Interviewer: The target is cytochrome c from Flavobacteriia, possibly a single domain of it: MVLFLQSCYYDELPADSGVLPTNVSFSQDVQRIFNVSCIGCHSGAIKLDLRSANSYQSLINGNYVLPNDATNSKLIKSLKGDGMAIMPPTGGLSNSDINTVIQWINEGAIKN

The starting design is a 72-residue minibinder: SKEEEEMVKMKLSILRPIMRPLHRRIMRLKREYARTGDEKVKKEIERLEKIRLALMKIYEPLADELENFANQ

Modelled complex:
């Protein structure tokens, strides 16, 4: 049996650990997701610059996050394609990555 | 209007199946380049990344238009 990517069934860790992350760090946990999944396009050439030097301010200036309210935050709606065109158009983020961003927002969307 | 909203949805639905395989090819080539250092592979990555960015510059404003219809 040949798995996609030849080394891992599902490619990565299990989709859901059953334990939500706590004390999610923007500069480490959320930015890592942006660096892997978003900055290929969101690096100054289109609106919403998600490179580490600009990402927090871009999210705030663009009203993409509502602190403590991930469900209604435009960032989350876009990642899920919920009433909005899905972003990235190349394929959605894993549930684990989306949950990490959700938790960061629900913890206050702090620049930590 | 409803007609404008449906046109935007159609344009987005055309772009996604073009952009998905393009992105997957870029990621395959990036892994190949990491393994081989082949300069031809790097040039192809750069060419495809420019195309992906051009498509994103079309997709993003359409996504904004769709958001505007939803907000009324």
């Amino acid at each position: 049996m040949v798995l996609f990517l030849q080394s891992c069934y599902y490619d990565e860790l299990p989709a859901d650990s059953g334990v939500l992350p706590t004390n999610v760090s923007f500069s480490q946990d959320v930015q890592r997701i942006f660096n892997v999944s978003c900055i290929g396009c969101h690096s100054g050439a289109i609106k919403l610059d998600l490179r580490s030097a600009n990402s927090y301010q871009s999210l705030i200036n663009g009203n993409y996050v509502l602190p403590n309210d991930a469900t209604n935050s435009k960032l989350i709606k876009s990642l899920k394609g919920d009433g909005m065109a899905i972003m990235p158009p190349t394929g959605g983020l894993s549930n684990s990555d989306i949950n990490t961003v959700i938790q960061w927002i629900n913890e206050g969307a702090i620049k930590n | 209007s409803k007609e404008e909203e449906e046109m935007v949805k159609m344009k987005l639905s055309i772009l996604r199946p073009i952009m998905r395989p393009l992105h997957r090819r870029i990621m395959r080539l990036k892994r190949e380049y990491a393994r081989t250092g082949d300069e031809k592979v790097k040039k192809e990555i750069e060419r495809l990344e420019k195309i992906r960015l051009a498509l994103m510059k079309i997709y993003e404003p359409l996504a904004d238009e769709l958001e505007n219809f939803a907000n009324q």

How does it sit on the target?

Designer: It has two helices, but no reliable placement on the target. Every structure and outcome here is predicted, and none comes from a binding measurement. Each mutant is compared with the best design so far, the parent sequence, and its mutations carry forward only if it does better.

Interviewer: Take Met19Leu in the binder's first helix, with Met56Gly and Glu60Gln in the second. None of the old residues has a dependable contact. Is this mutant worse at binding?

Designer: No, it is predicted to be better, and it becomes the parent sequence. Leu19 rests on the target's Pro89 and Thr90, Gln60 meets its Ile46 and Lys47, and Gly56 just grazes its Cys41 and Ile46. Removing a long side chain at 56 may let the helix settle closer, though the three mutations share the credit.

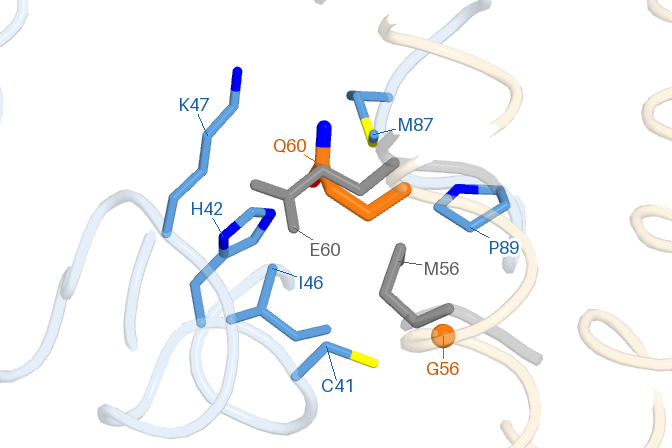
Met56Gly and Glu60Gln near target Cys41, Ile46, Lys47 and Met87, with old side chains gray, new ones orange and target residues blue. In every panel, a dashed line is a polar contact in that particular model; the discussion ignores those that don't recur across predictions.

Interviewer: Next come Leu19Gln, Gln60Ser and Asp64Trp. Leu19 and Gln60 make those contacts, and Asp64 forms a salt bridge with target Lys47. Would a colleague be right to expect poorer binding?

Designer: Yes, predicted binding is far poorer, and the placement becomes uncertain. A greasy contact turns polar, a side chain shortens and a charge disappears, so any of the three could be responsible.

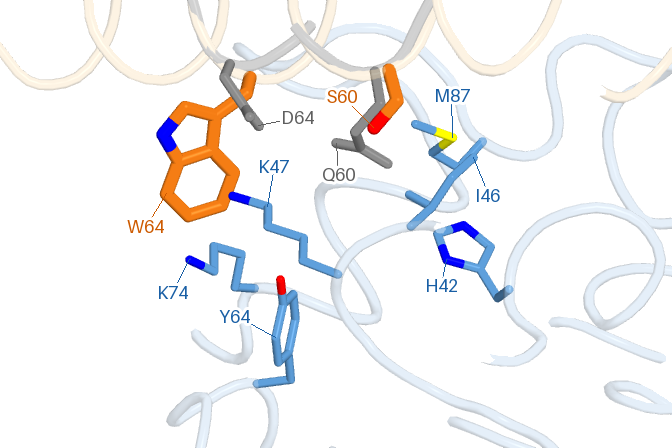
Gln60Ser and Asp64Trp, laid onto the parent's pose, near target His42, Ile46, Lys47 and Lys74.

Interviewer: Asp64Glu alone alters that same partner of target Lys47. Is binding preserved, improved or reduced?

Designer: Reduced, in the prediction, with no trustworthy pose. The charge is unchanged, so the extra length or flexibility of glutamate may be the cost.

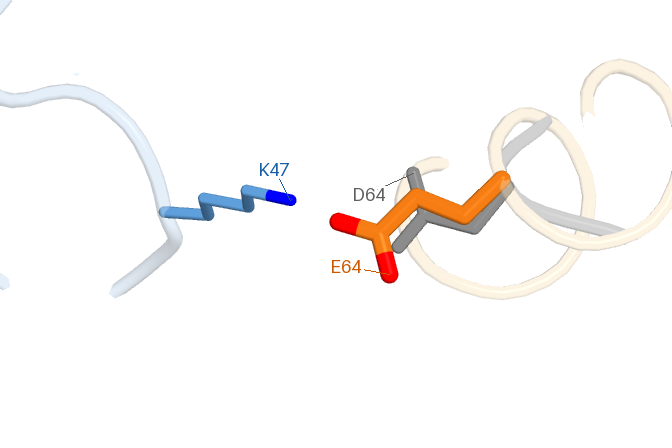
Asp64Glu beside target Lys47.

Interviewer: Now Arg16Leu with Leu53Trp. Arg16, in the first helix, lies against target Pro89, and Leu53, in the second, against target Cys41, Ala45 and Ile46. How does this mutant fare?

Designer: It is expected to fare far worse, and it has no clear docking position. Tryptophan may be too bulky for that loop, or leucine may lack arginine's reach.

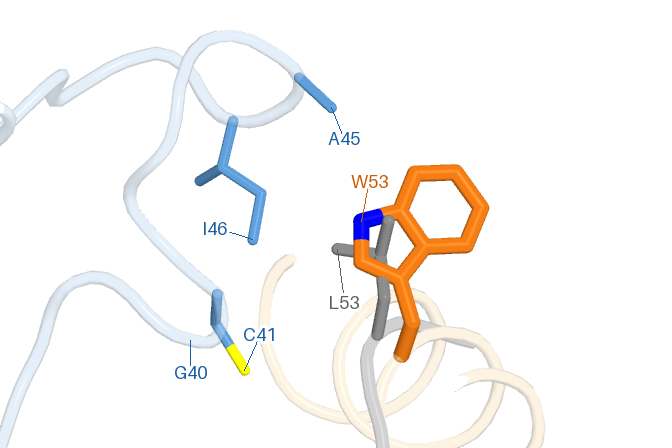
Leu53Trp near target Gly40, Cys41, Ala45 and Ile46.

Interviewer: The binder's Glu67, late in the second helix, makes a salt bridge with target Lys74 and touches target Met84. Could Glu67Asp boost binding?

Designer: No, modelled binding drops sharply, and the pose is no longer dependable. Aspartate keeps the charge but is one carbon shorter, so it probably struggles to reach the lysine.

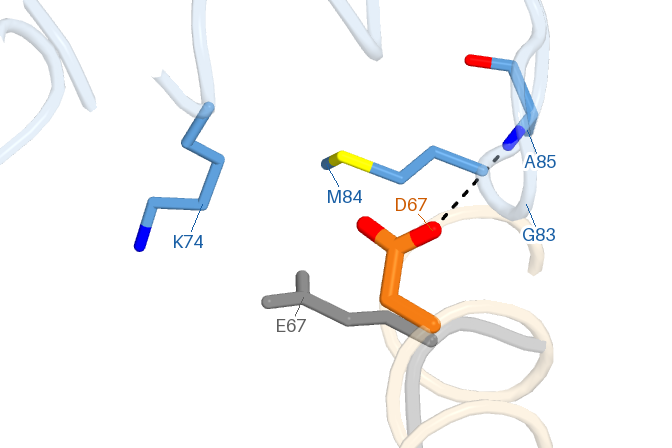
Glu67Asp near target Lys74, Met84 and Ala85.

Interviewer: In the first helix Leu12 rests on target Ala85, and in the second Arg52 brushes target Gly40, Cys41 and Thr90. Is Leu12Met with Arg52Asn bad news for binding?

Designer: Yes, the prediction is very bad news, with no settled placement. Methionine is more flexible than leucine and asparagine much shorter than arginine. Either could loosen the fit.

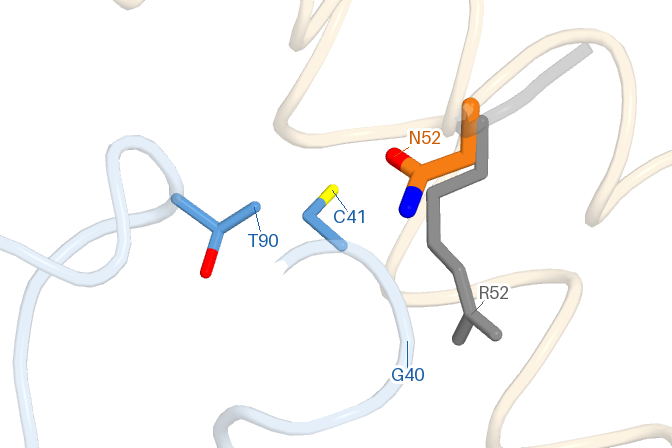
Arg52Asn near target Gly40, Cys41 and Thr90.

Interviewer: Glu67Arg replaces the glutamate that meets target Lys74 and Met84. Is this mutant worse than the parent sequence?

Designer: Yes, it is computed to be far worse, and it cannot be placed with confidence. A positive side chain would face a positive lysine, likely turning attraction into repulsion.

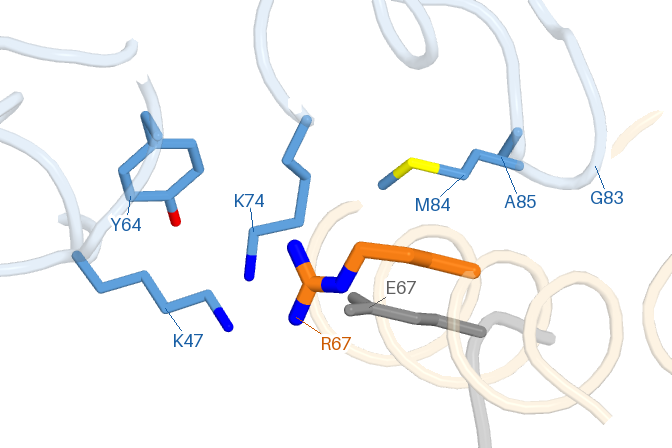
Glu67Arg, laid onto the parent's pose, near target Lys74, Met84 and Ala85.

Interviewer: Leu12Tyr changes only the residue resting on target Ala85. Is it true, as a colleague might suspect, that it binds more poorly?

Designer: Yes, much more poorly by prediction, and no convincing pose emerges. The small alanine patch seems to suit a compact aliphatic side chain better than a large ring with a hydroxyl.

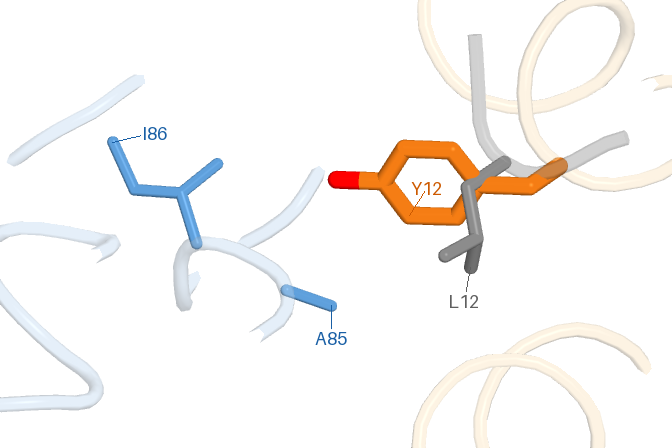
Leu12Tyr beside target Ala85 and Ile86.

Interviewer: The binder's His23, in the first helix, touches target Thr90, while its Phe69, near the end of the second, has no lasting contact. Is binding preserved, improved or reduced after His23Asn and Phe69Leu?

Designer: Improved, as modelled, and both join the parent sequence. Asn23 still touches Thr90, and Leu69 stays off the interface. A smaller polar side chain may sit more comfortably by the threonine, but an indirect effect from Leu69 is also possible.

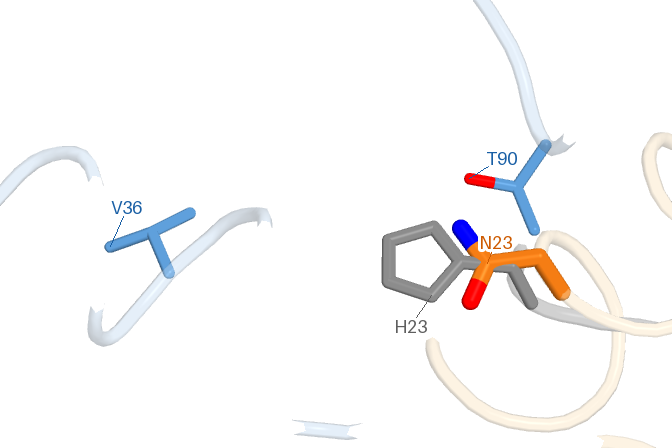
His23Asn near target Val36 and Thr90.

Interviewer: Pro17Gly and Glu65Gln change one residue in each helix, neither in steady contact with the target. How does that mutant compare?

Designer: It is predicted to fare better, so both are kept. Neither new residue engages the target, so contacts don't explain the gain. Proline disrupts helical hydrogen bonding and its removal may ease the first helix, although glycine is itself a poor helix former.

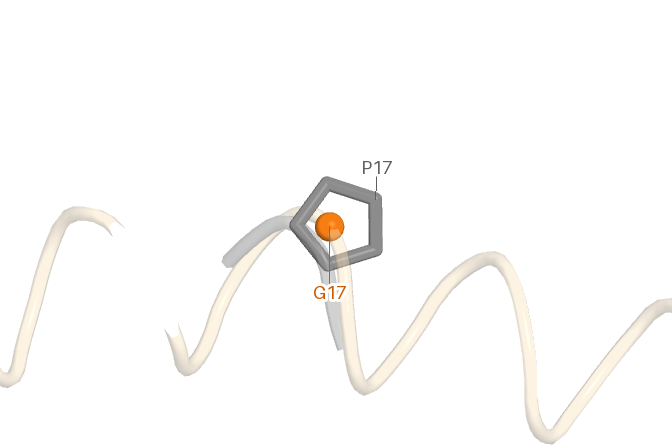
Pro17Gly, with no target residue close enough to be drawn.

Interviewer: Leu12 sits on target Ala85, and Arg20, further along that helix, on target Thr90. Could Leu12Glu with Arg20Asn strengthen binding?

Designer: No, it is expected to weaken binding greatly, and the placement is unresolved. A charge against alanine's methyl group is probably unfavorable, and asparagine may fall short of the threonine.

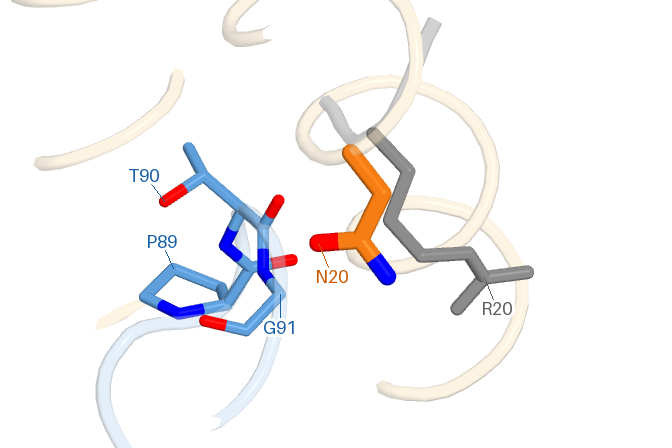
Arg20Asn, laid onto the parent's pose, near target Pro89, Thr90 and Gly91.

Interviewer: Pro61 lies in the binder's second helix and has no regular target partner. Is Pro61Ala bad news?

Designer: No, the prediction is good news, and it enters the parent sequence. Ala61 has no partner either, and the binder actually loses packing between its Gln60 and target Lys47, and between its Leu66 and target Ala85. I infer a benefit from a more regular helix, which alanine favors.

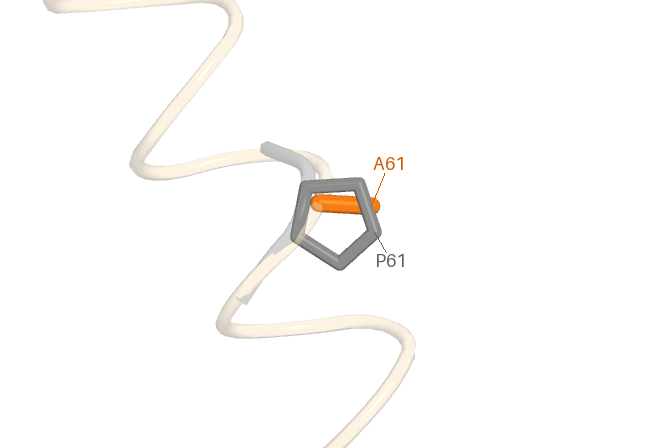
Pro61Ala, with no target residue near enough to appear.

Interviewer: Consider Arg52Trp with Glu67Gln. Arg52 skims target Gly40, Cys41 and Thr90, and Glu67 pairs with target Lys74. Is this mutant a worse binder?

Designer: Yes, far worse in the prediction, without a reliable pose. Glutamine has glutamate's length but no charge, which fits the idea that position 67 needs both. The bulky tryptophan could also contribute.

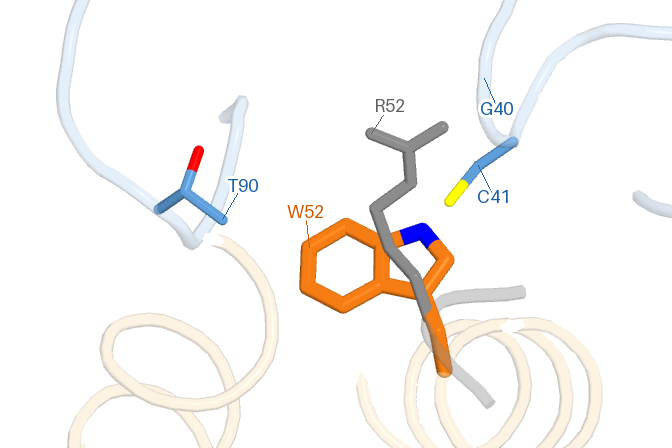
Arg52Trp near target Gly40, Cys41 and Thr90.

Interviewer: The binder's Arg16 now lies against target Ile86 and Pro89, while its Ala63 and Leu66 only graze target Ala85. Suppose a colleague expects weaker binding from Arg16Gln, Ala63Leu and Leu66Arg. Do you agree?

Designer: Yes, computed binding is much weaker, and the docking is uncertain. Glutamine may cover less of the target's loop than arginine, while added bulk and charge near Ala85 may crowd it. These effects can't be separated.

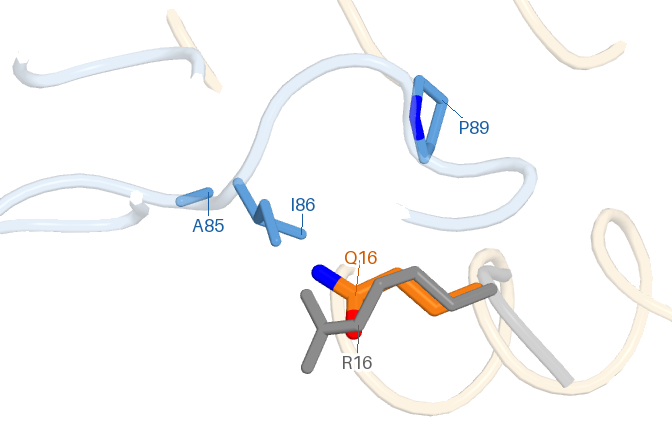
Arg16Gln near target Ala85, Ile86 and Pro89.

Interviewer: Asp64Glu comes up again, in a parent sequence whose Asp64 has no steady target contact. Is binding preserved, improved or reduced?

Designer: Greatly reduced, as predicted. Glu64 makes only glancing contact with target Lys47, which doesn't explain so large a loss. Still, aspartate is preferred in both backgrounds.

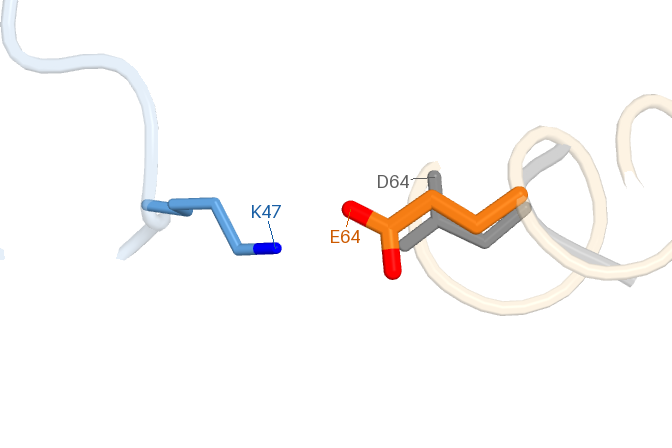
Asp64Glu with target Lys47.

Interviewer: Leu19Met, Asn23His and Gly56Met restore three starting residues. Leu19 contacts target Pro89 and Thr90, Asn23 shares that threonine, and Gly56 skims target Cys41 and Ile46. Could this boost binding?

Designer: No, modelled binding falls steeply. Met19 keeps only Pro89, His23 keeps Thr90, and Met56 presses against target Cys41, Ile46, Met87 and Pro89. The binder's Arg52 gains packing on Cys41 as its Leu53 loses it, and its Gln60 gains packing and a backbone hydrogen bond with target Lys47. Added contacts need not mean a better fit: Met56 may wedge the helix out of position, though it isn't changed alone.

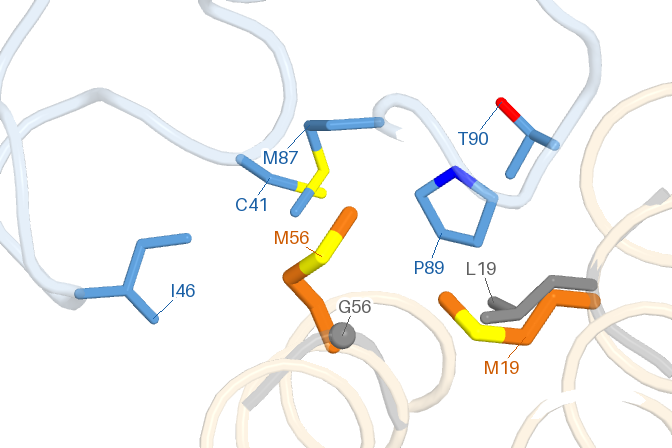
Gly56Met and Leu19Met, with the parent laid onto the new pose, near target Cys41, Ile46, Met87, Pro89 and Thr90.

Interviewer: Lys57, in the second helix, leans on target Ala45 and Ile46. Is Lys57Val bad news for binding?

Designer: No, it is predicted to help, and it is carried forward. Val57 touches only Ile46, and the binder's Leu53 also lets go of Ala45. A short nonpolar side chain plausibly matches isoleucine better than a flexible, charged one.

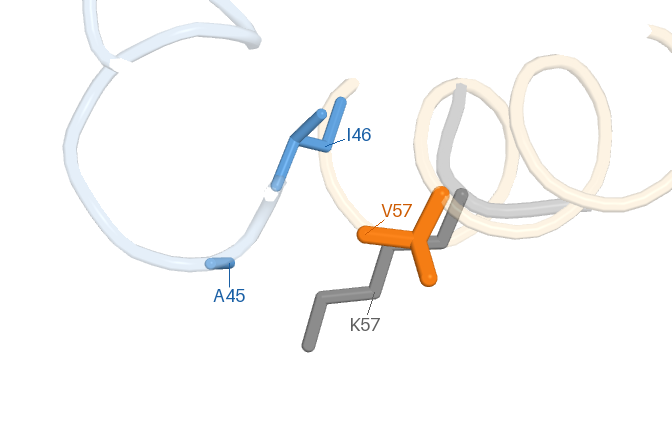
Lys57Val beside target Ala45 and Ile46.

Interviewer: Leu12Tyr now comes with Leu53Glu. The two leucines rest on target Ala85 and Cys41, respectively. Is the mutant worse than the parent sequence?

Designer: Yes, it is computed to be far worse. Tyr12 still meets Ala85, while Glu53 contacts target Ala45 instead of Cys41. Tyrosine is already costly alone in an earlier parent, and a charge in a nonpolar contact may add to that.

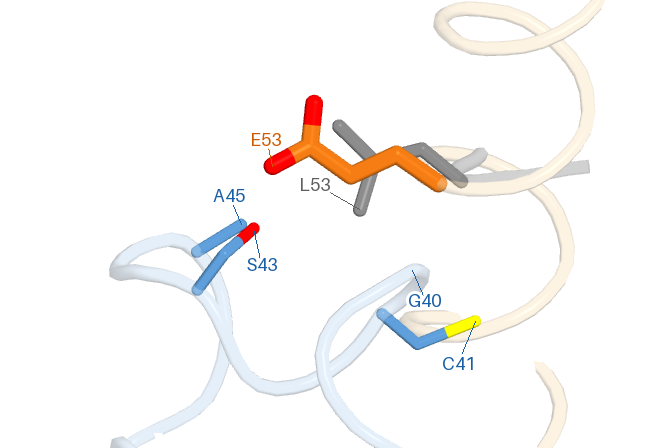
Leu53Glu near target Gly40, Cys41, Ser43 and Ala45.

Interviewer: The binder's Gly56 lightly touches target Cys41 and Ile46. Nearby, its Tyr59 lies on target Ala85, Met87 and Pro89 and hydrogen bonds to the backbone of target Ile86. Would a colleague be right that Gly56Phe with Tyr59Arg binds more poorly?

Designer: Yes, far more poorly by prediction, with no credible pose. Phenylalanine probably overfills a tight space, and arginine is unlikely to reproduce tyrosine's combination of a flat ring and a well-placed hydroxyl.

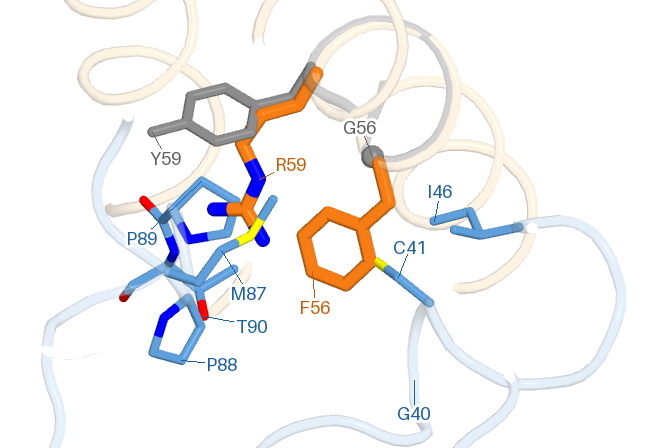
Tyr59Arg and Gly56Phe, laid onto the parent's pose, near target Cys41, Ile46, Met87 and Pro89.

Interviewer: Which design is best overall?

Designer: The one carrying Pro17Gly, Met19Leu, His23Asn, Met56Gly, Lys57Val, Glu60Gln, Pro61Ala, Glu65Gln and Phe69Leu. It is predicted to bind far better than the start, with a confidently modelled interface. Its sequence is: SKEEEEMVKMKLSILRGILRPLNRRIMRLKREYARTGDEKVKKEIERLEKIRLALGVIYQALADQLENLANQ

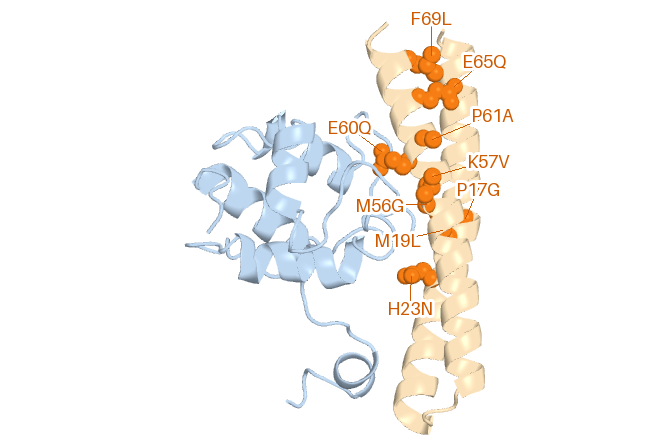
The whole final complex, with the target pale blue, the binder pale orange and side chains that differ from the start as orange spheres.

Interviewer: What does this target want from a binder?

Designer: The predictions favor two helices fitted closely against two target loops. On the loop from Ala85 to Thr90, the binder's Tyr59 supplies an aromatic ring and a backbone hydrogen bond. Leu12 and Leu19 add aliphatic packing, Arg16, Arg20 and Arg52 add long side chains, and Asn23 a small polar one. Against the target's Cys41 and Ile46, the favored set is nonpolar Leu53 and Val57, neutral Gln60 and tiny Gly56. Binder position 67 appears to need glutamate's charge and reach to pair with target Lys74.

The predictions also favor aspartate over glutamate at binder position 64, and replacing the prolines at 61 and perhaps 17. They argue against tyrosine at 12 and a shorter or positive side chain at 67. Less certainly, because those mutations come in groups, they argue against bulk at 56, bulk or charge at 53, and giving up the tyrosine at 59.